Scientist: A methionine on a helix of bacterial dihydrofolate reductase marks our site, with loops rich in lysine and arginine nearby. The binder is a helical miniprotein of 66 residues.

The target sequence is: MKISLIAAATENNVIGRDNDLPWKLPDDMKFFVRTTRGHHILTGRKNLESAGVLPKRTNMVLTNKESYEFEGAEVFNSIEDAIQFAKERGEEELMVIGGGVIYEQFMDIADRIYLTRIHTEIEGDTYFPEIDESKWEKVNEEYHPKDERHQWDFTFLTYDKK

The starting binder is: MLRELMEKYKGVSDEDLLKITLQAIKDYKEGKGVSKNEAYTLIFIFDLQFDNPKTSEKLFSEFEKR

Computed backbone of the complex, before any changes:
């Protein structure tokens, strides 16, 4: 089973501010929807509580809270149990969708990173971890200039674990 | 807002959600009590729920049309 991170982050690695996204990028939204559809998705408790259960996906939450429940989501207290659950169900690519703490926990065990690099810098309170290019190889890069629908230039990056 | 709107339209058919989303876009443009963020979020919910990229693109195009 492949484990993939999927994220959108600014040049200064901001992924959120005040439990929200400061940008609206329709083509990034379409990429997220297409790439995650039909997969097991793994998130943290705060992300799940803010966004809710995403339809057409098996929603999984990783939390250290012992009696946590959320309708429509599978709850795990360990990374190993979460991975085992997806494997037993025949998942081919587990999609880790954040937030920052969850990305940090999965960085060392992930096989792939889908990163939308937004070519601006903003002030934020949640961050995507730095990608160590001695361990990660950029295997795809698709640049998108800003236009009438997109306030900033952005690039779809794909990294594979060396 | 995403969670609230997903709960509100839980179990709604693709045909009905399309009608709701088109009406929300129209109401936003006419200043009839629908915010830009609400209309945009409904397009996202449609796109999350239904594998119909052609219709989703049409919704975005209609949203941005003046």
């Amino acid at each position: 089973m492949k484990i993939s991170l999927i994220a959108a982050a600014t040049e200064n690695n901001v992924i959120g501010r005040d439990n929200d996204l400061p940008w609206k990028l329709p083509d990034d939204m379409k990429f997220f929807v297409r790439t995650t559809r039909g997969h097991h998705i793994l998130t943290g408790r705060k992300n799940l509580e803010s966004a809710g259960v995403l339809p057409k996906r098996t929603n999984m939450v990783l939390t250290n809270k012992e009696s946590y429940e959320f309708e429509g989501a599978e709850v795990f207290n360990s990374i190993e149990d979460a991975i085992q659950f997806a494997k037993e169900r025949g998942e081919e690519e587990l999609m880790v969708i954040g937030g920052g703490v969850i990305y940090e926990q999965f960085m060392d065990i992930a096989d792939r990173i889908y990163l939308t690099r937004i070519h601006t810098e903003i002030e934020g309170d949640t961050y995507f971890p730095e990608i160590d290019e001695s361990k990660w190889e950029k295997v795809n890069e698709e640049y998108h200039p800003k236009d009438e629908r997109h306030q900033w230039d952005f690039t779809f990056l794909t990294y594979d674990k060396k | 807002m995403l969670r609230e709107l997903m709960e509100k339209y839980k179990g709604v058919s693709d045909e009905d959600l399309l009608k709701i989303t088109l009406q929300a876009i129209k109401d936003y443009k006419e200043g009839k009590g629908v915010s830009k963020n609400e209309a945009y979020t409904l397009i996202f919910i449609f796109d999350l729920q239904f594998d119909n990229p052609k219709t989703s693109e049409k919704l975005f195009s209609e949203f941005e049309k003046r």

Colleague: Every structure and binding effect we discuss is computed, and none is measured. Each step is built on the best design so far, the template, and compared with it. At the start, the binder's third and fourth helices cover that methionine, the target's M29, while its first helix lies against the target loop around A51 and G52.

Scientist: What does E57Y do in the binder's fourth helix?

Colleague: It is predicted to be very harmful. The glutamate forms salt bridges with the target's K30 and R149, and with tyrosine there is no reliable model of the complex. A bulky, neutral ring may be a poor fit between those positive side chains.

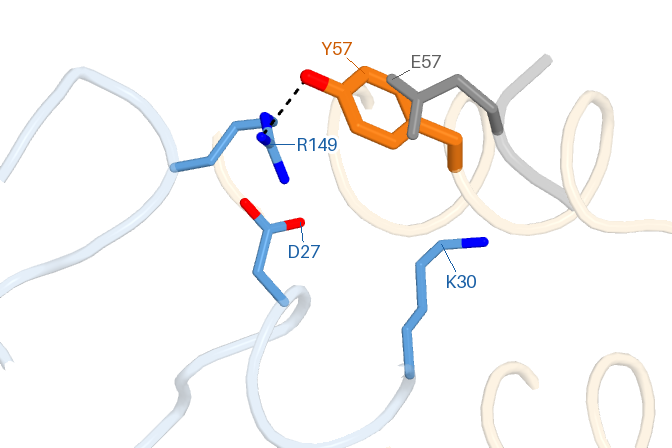
Binder mutation E57Y, with the old side chain in gray, the new one in orange and target residues D27, K30 and R149 in blue. Throughout, dashed lines are the polar contacts of just the one model drawn; the text goes by what most predictions agree on, which may be fewer bonds.

Scientist: And F60V, one turn along that helix?

Colleague: That scores about level with the template, so it is not kept. Phenylalanine rests against the target's P26, M29 and K30, whereas the smaller valine meets R149 instead. The binder's Y40 picks up target P26, which may compensate. Binder E57 also loses both salt bridges, suggesting that they are not indispensable.

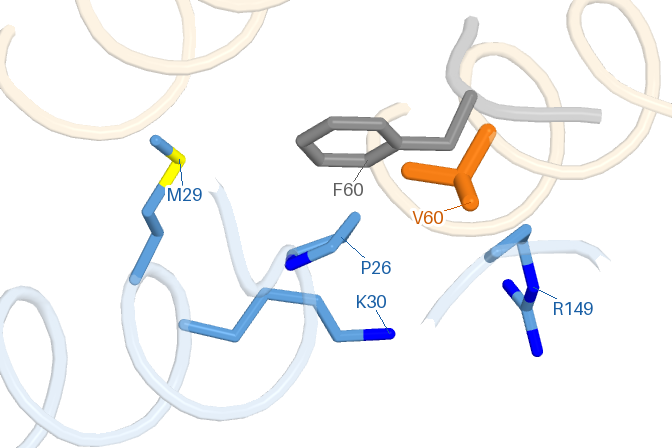
F60V beside target residues P26, M29, K30 and R149.

Scientist: How does F44L fare in the third helix?

Colleague: It scores far below the template. The phenylalanine covers the target's M29 and V33, a hydrophobic patch on the helix, and the leucine variant cannot be placed with confidence. Leucine is hydrophobic too, so the ring's reach or flat face probably matters.

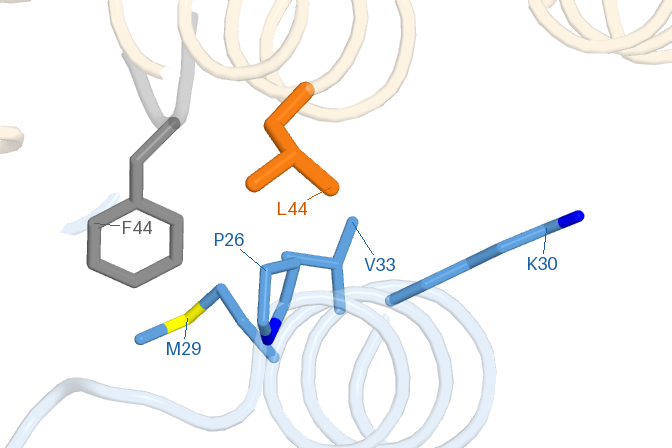
F44L with target residues P26, M29, K30 and V33.

Scientist: What about L2S+L48I+E64L?

Colleague: Together they are predicted to be very harmful. In the template, binder L2 touches target A51, and binder E64 pairs with target R149. Binder L48 sits against the target's V33 and P55, while its backbone hydrogen bonds to R37 and R57. The variant has no dependable binding arrangement. Serine offers less hydrophobic surface and isoleucine branches close to the backbone, but this step cannot assign the blame.

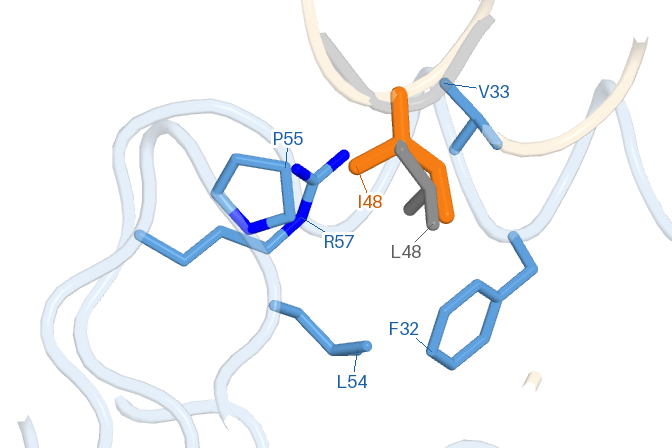
L48I, laid onto the template's pose, among target residues F32, V33, L54, P55 and R57.

Scientist: Where does R3Y+Q49N+E64Q land?

Colleague: Far below the template. Binder R3 hydrogen bonds to the backbone of target E49 and lies against A51, G52 and F70. Binder Q49 only grazes the target's R37, P55 and K56, and E64Q removes the charge that pairs with target R149. The variant's placement is uncertain, and any of these mutations could contribute.

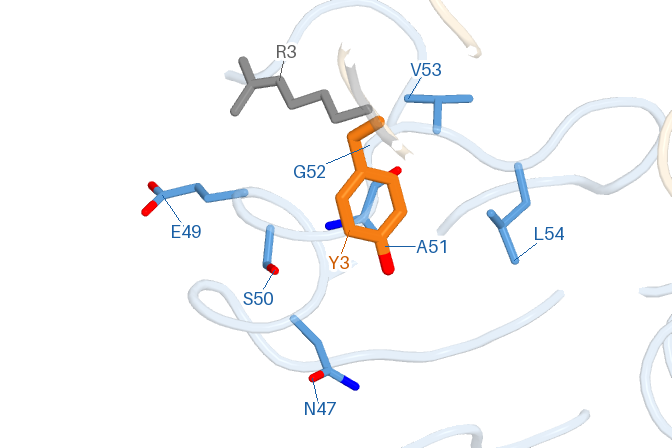
R3Y, overlaid on the template's pose, near target residues E49, S50, A51 and G52.

Scientist: What happens with F44W?

Colleague: Tryptophan is predicted to do great harm. No trustworthy arrangement replaces the phenylalanine's packing against target M29 and V33. With both a smaller aliphatic side chain and a larger aromatic one faring badly, I infer that this spot is selective for shape.

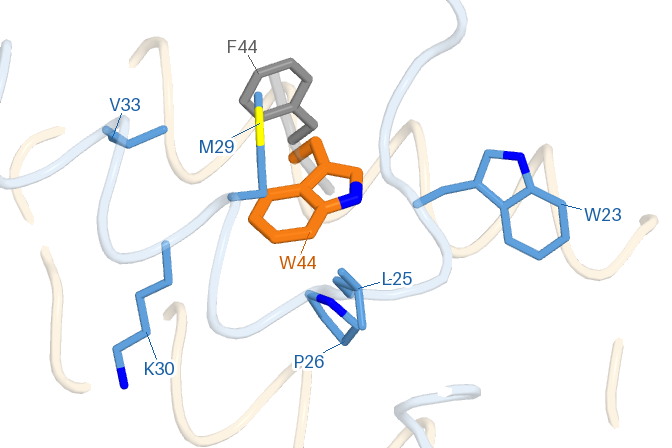
F44W with target residues W23, L25, P26, M29, K30 and V33.

Scientist: And the mutation E57W?

Colleague: It scores below the template. Tryptophan leans against the target's R149 but cannot form the glutamate's salt bridges to that residue and K30. Since F60V loses those bridges harmlessly, the trouble with both aromatic replacements may involve bulk as well as lost charge.

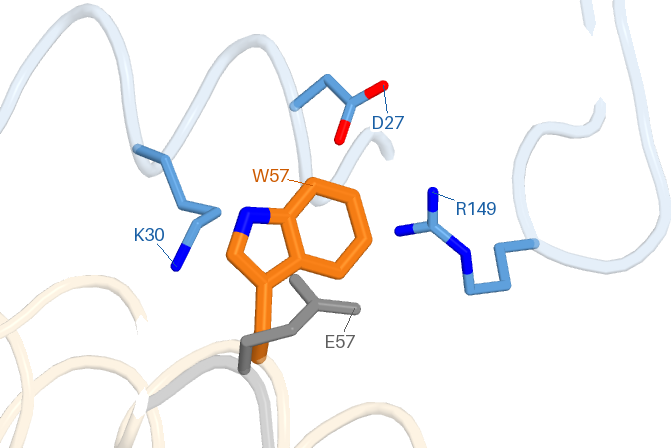
E57W near target residues D27, K30 and R149.

Scientist: What does E64L do alone?

Colleague: It is predicted to be harmless, with no real gain, so the template stays. Leucine keeps the contact with target R149 and gives up the salt bridge, which therefore seems dispensable. The harm from L2S+L48I+E64L probably comes from the other mutations or from the combination.

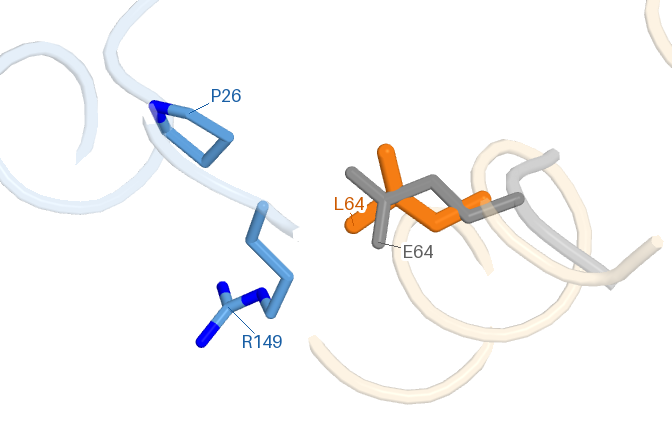
E64L beside target residues P26 and R149.

Scientist: How about L2M+L48F+E57D?

Colleague: The set scores much like the template and is not carried forward. Phenylalanine keeps leucine's contacts with target V33 and P55 and spreads onto M29, F32, L54 and R57, but loses the backbone hydrogen bond to R37. Aspartate bridges to target K30 and R34, leaving R149, and methionine only brushes target A51 and M29.

Elsewhere, binder D47 gains a salt bridge to target R34, binder N37 and Y40 leave target K24, and binder F44 trades target V33 for P26. The gains and losses may cancel.

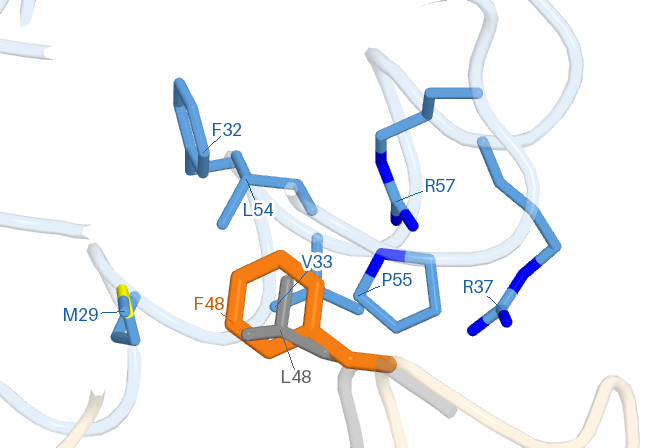
L48F among target residues M29, F32, V33, R37, L54, P55 and R57.

Scientist: What is predicted for E64F?

Colleague: It scores far above the template and takes its place. The ring stays against target R149 and also reaches P26, while binder S61 gains a hydrogen bond to target R149. Aromatic faces pack well against both proline and arginine. That double contact plausibly explains why phenylalanine helps where leucine, touching only the arginine, does not.

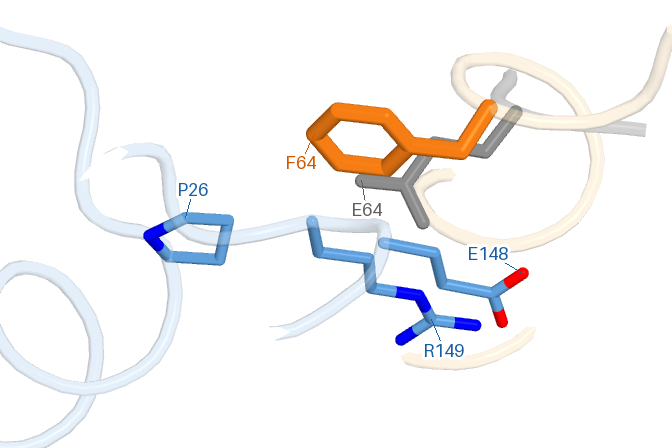
E64F with target residues P26, E148 and R149.

Scientist: On that template, what does M6F do in the first helix?

Colleague: It is predicted to be very harmful. Methionine lies against the target's G52 and L54, and the variant has no convincing position on the target. A rigid ring may fit this loop less easily than a flexible, unbranched chain.

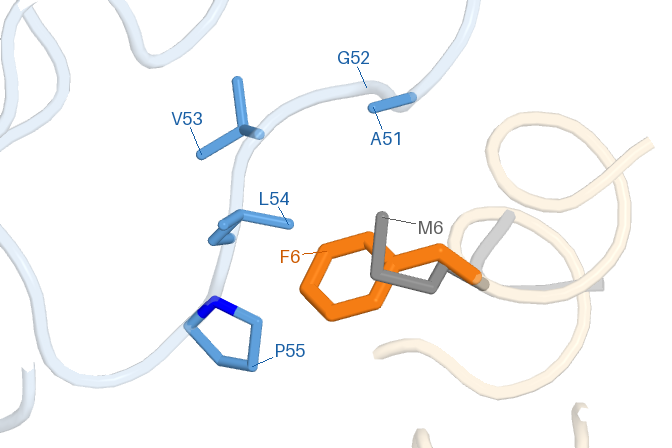
M6F, laid onto the template's pose, beside target residues A51, G52, V53, L54 and P55.

Scientist: And L2F+Y40K+D51A?

Colleague: That step falls far below the template. Binder Y40 lies against target K24 and M29 and now hydrogen bonds to the backbone of L25. Binder L2 and D51 touch target A51 and R37, respectively. The variant yields no reliable complex. A new lysine could be repelled by target K24, though its effect cannot be separated from the others.

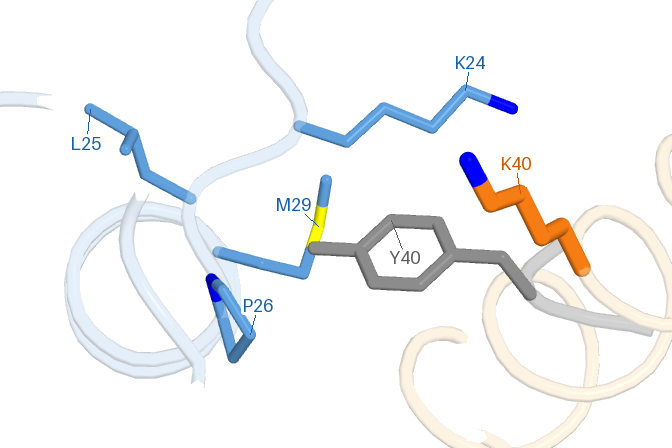
Y40K near target residues K24, L25, P26 and M29.

Scientist: How does R3H compare?

Colleague: It scores about the same, and arginine stays. Histidine preserves the hydrogen bond to the backbone of target E49 and the packing against A51, G52 and F70. Backbone pairing with target A51 extends to S50. This position seems to depend more on those interactions than on a full positive charge.

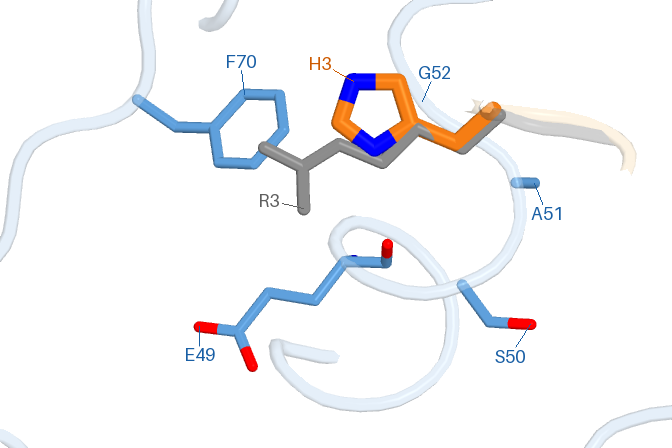
R3H with target residues E49, S50, A51, G52 and F70.

Scientist: What about N37Q, in the third helix?

Colleague: The mutation is predicted to be very harmful. Asparagine sits against target K24, while glutamine loses that contact and only skims D20. Both carry an amide, so the extra methylene presumably puts it out of position.

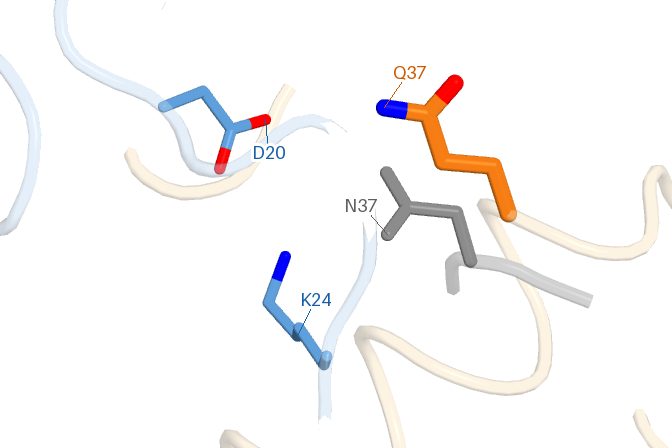
N37Q beside target residues D20 and K24.

Scientist: And D47M, farther along that helix?

Colleague: It is predicted to be helpful and joins E64F in the template. Aspartate touches only target V33. Methionine lies across the target's M29, K30 and V33, and its backbone hydrogen bonds to R37. Binder F44 also gains target L21. A flexible, nonpolar chain likely suits this surface, which includes the hydrocarbon stem of the lysine, better than a short carboxylate does.

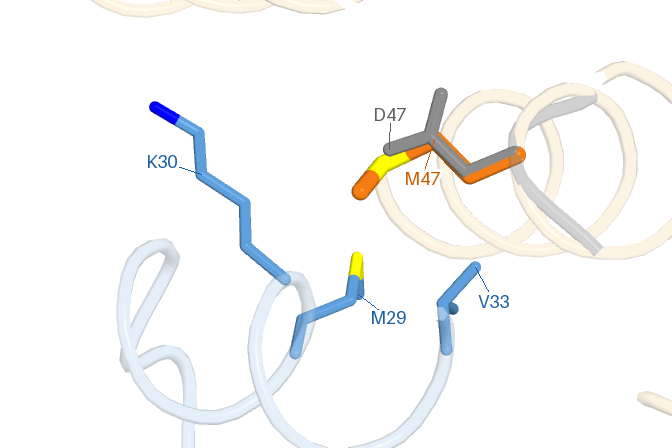
D47M with target residues M29, K30 and V33.

Scientist: What does M1L do at the binder's amino terminus?

Colleague: It scores below the template. The methionine's backbone hydrogen bonds to target D20, whereas leucine makes no lasting contact, and binder F44 loses target L21. Leucine has the same backbone, so the contacts do not show why the side chain matters.

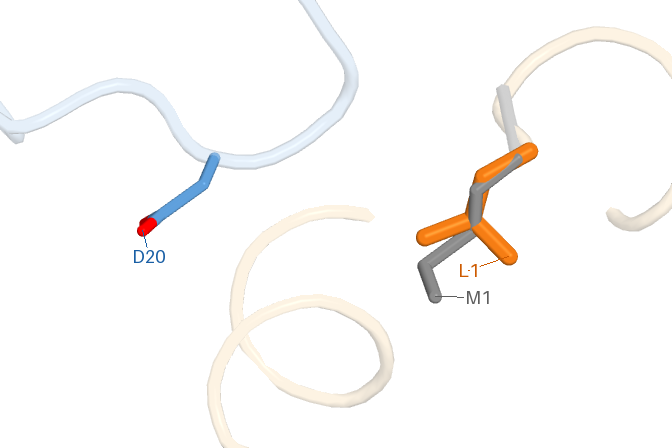
M1L near target residue D20.

Scientist: How does Y40V+L48G+D51E fare?

Colleague: It is predicted to do severe harm, leaving no credible bound arrangement. Y40V removes a ring that touches target L21, K24 and M29 and a hydroxyl suited to the bond with L25. L48G removes the side chain against target V33, L54 and P55, and glycine may loosen the helix. D51E lengthens the residue beside target R37. Lost packing is a plausible cause, but no mutation is isolated.

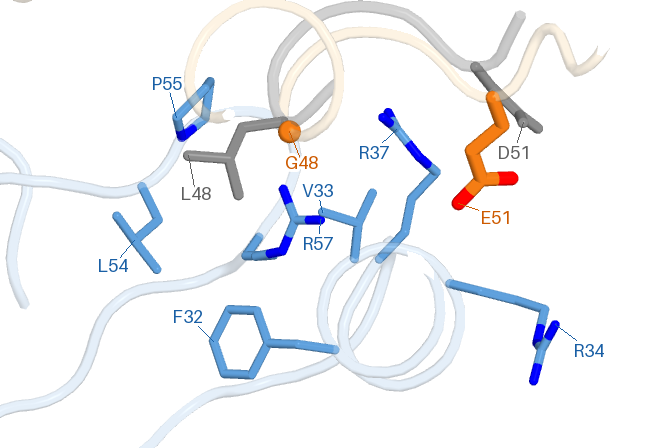
L48G+D51E, overlaid on the template's pose, with target residues including V33, R37, L54, P55 and R57.

Scientist: What happens with F64D?

Colleague: Aspartate scores below the template. It forms a salt bridge with target R149, but gives up the ring's contact with P26 and brings a negative charge close to E148. Binder K36, Y40 and F44 lose interactions with target K24, L25 and L21, respectively. Aromatic packing again appears more valuable here than charge pairing.

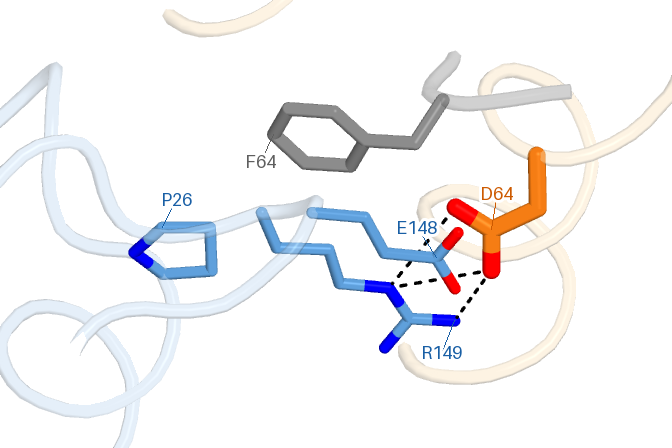
F64D beside target residues P26, E148 and R149.

Scientist: And M6Q+Y40W+T55G?

Colleague: This combination scores above the template and replaces it. Glutamine exchanges methionine's packing against target G52 and L54 for hydrogen bonds to the backbone of A51 and V53. Tryptophan covers target K24, L25, P26 and M29, giving up tyrosine's contact with L21 and hydrogen bond to L25. Binder position 55 has no persistent contact before or after.

Binder R3 gains backbone pairing with target A51, while binder F44, L48 and D51 lose packing with target L21, V33 and R37, respectively. The loop hydrogen bonds or the broader ring may outweigh those losses, but the credit belongs to the set.

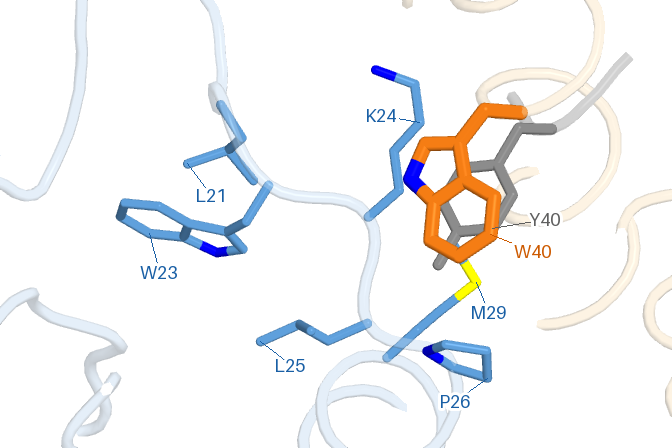
Y40W among target residues L21, W23, K24, L25, P26 and M29.

Scientist: Which design comes out best overall?

Colleague: The one carrying M6Q+Y40W+D47M+T55G+E64F. It scores far above the start, and its interface is predicted with confidence.

Its sequence is: MLRELQEKYKGVSDEDLLKITLQAIKDYKEGKGVSKNEAWTLIFIFMLQFDNPKGSEKLFSEFFKR

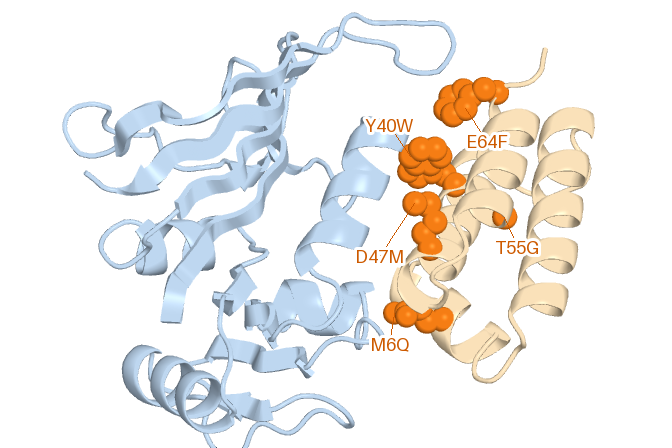
The whole final complex, with the target in pale blue, the binder in pale orange and side chains that differ from the start as orange spheres.

Scientist: So what does this target want from a binder?

Colleague: The predictions favor nonpolar cover over the target's P26, M29 and V33. On the binder, the clearest preferences are phenylalanine at 44, methionine over aspartate at 47, and phenylalanine at 64, spanning target P26 and R149. An aromatic residue at binder position 40 and leucine or phenylalanine at 48 also look suitable, though that evidence comes from combined mutations. Position 60 accepts either phenylalanine or valine.

Around that patch, they favor polar groups of suitable reach: binder N37 beside target D20 and K24, and arginine or histidine at binder position 3 against the backbone of target E49. Glutamine at binder position 6 bonds to the adjoining loop as part of a helpful set, and position 57 is best left acidic.

They disfavor leucine or tryptophan at binder position 44, bulky rings at 6 and 57, glutamine at 37, leucine at 1 and aspartate at 64. Despite the site's many positive charges, both helpful single mutations replace an acid with a nonpolar side chain that reaches more of the target's surface.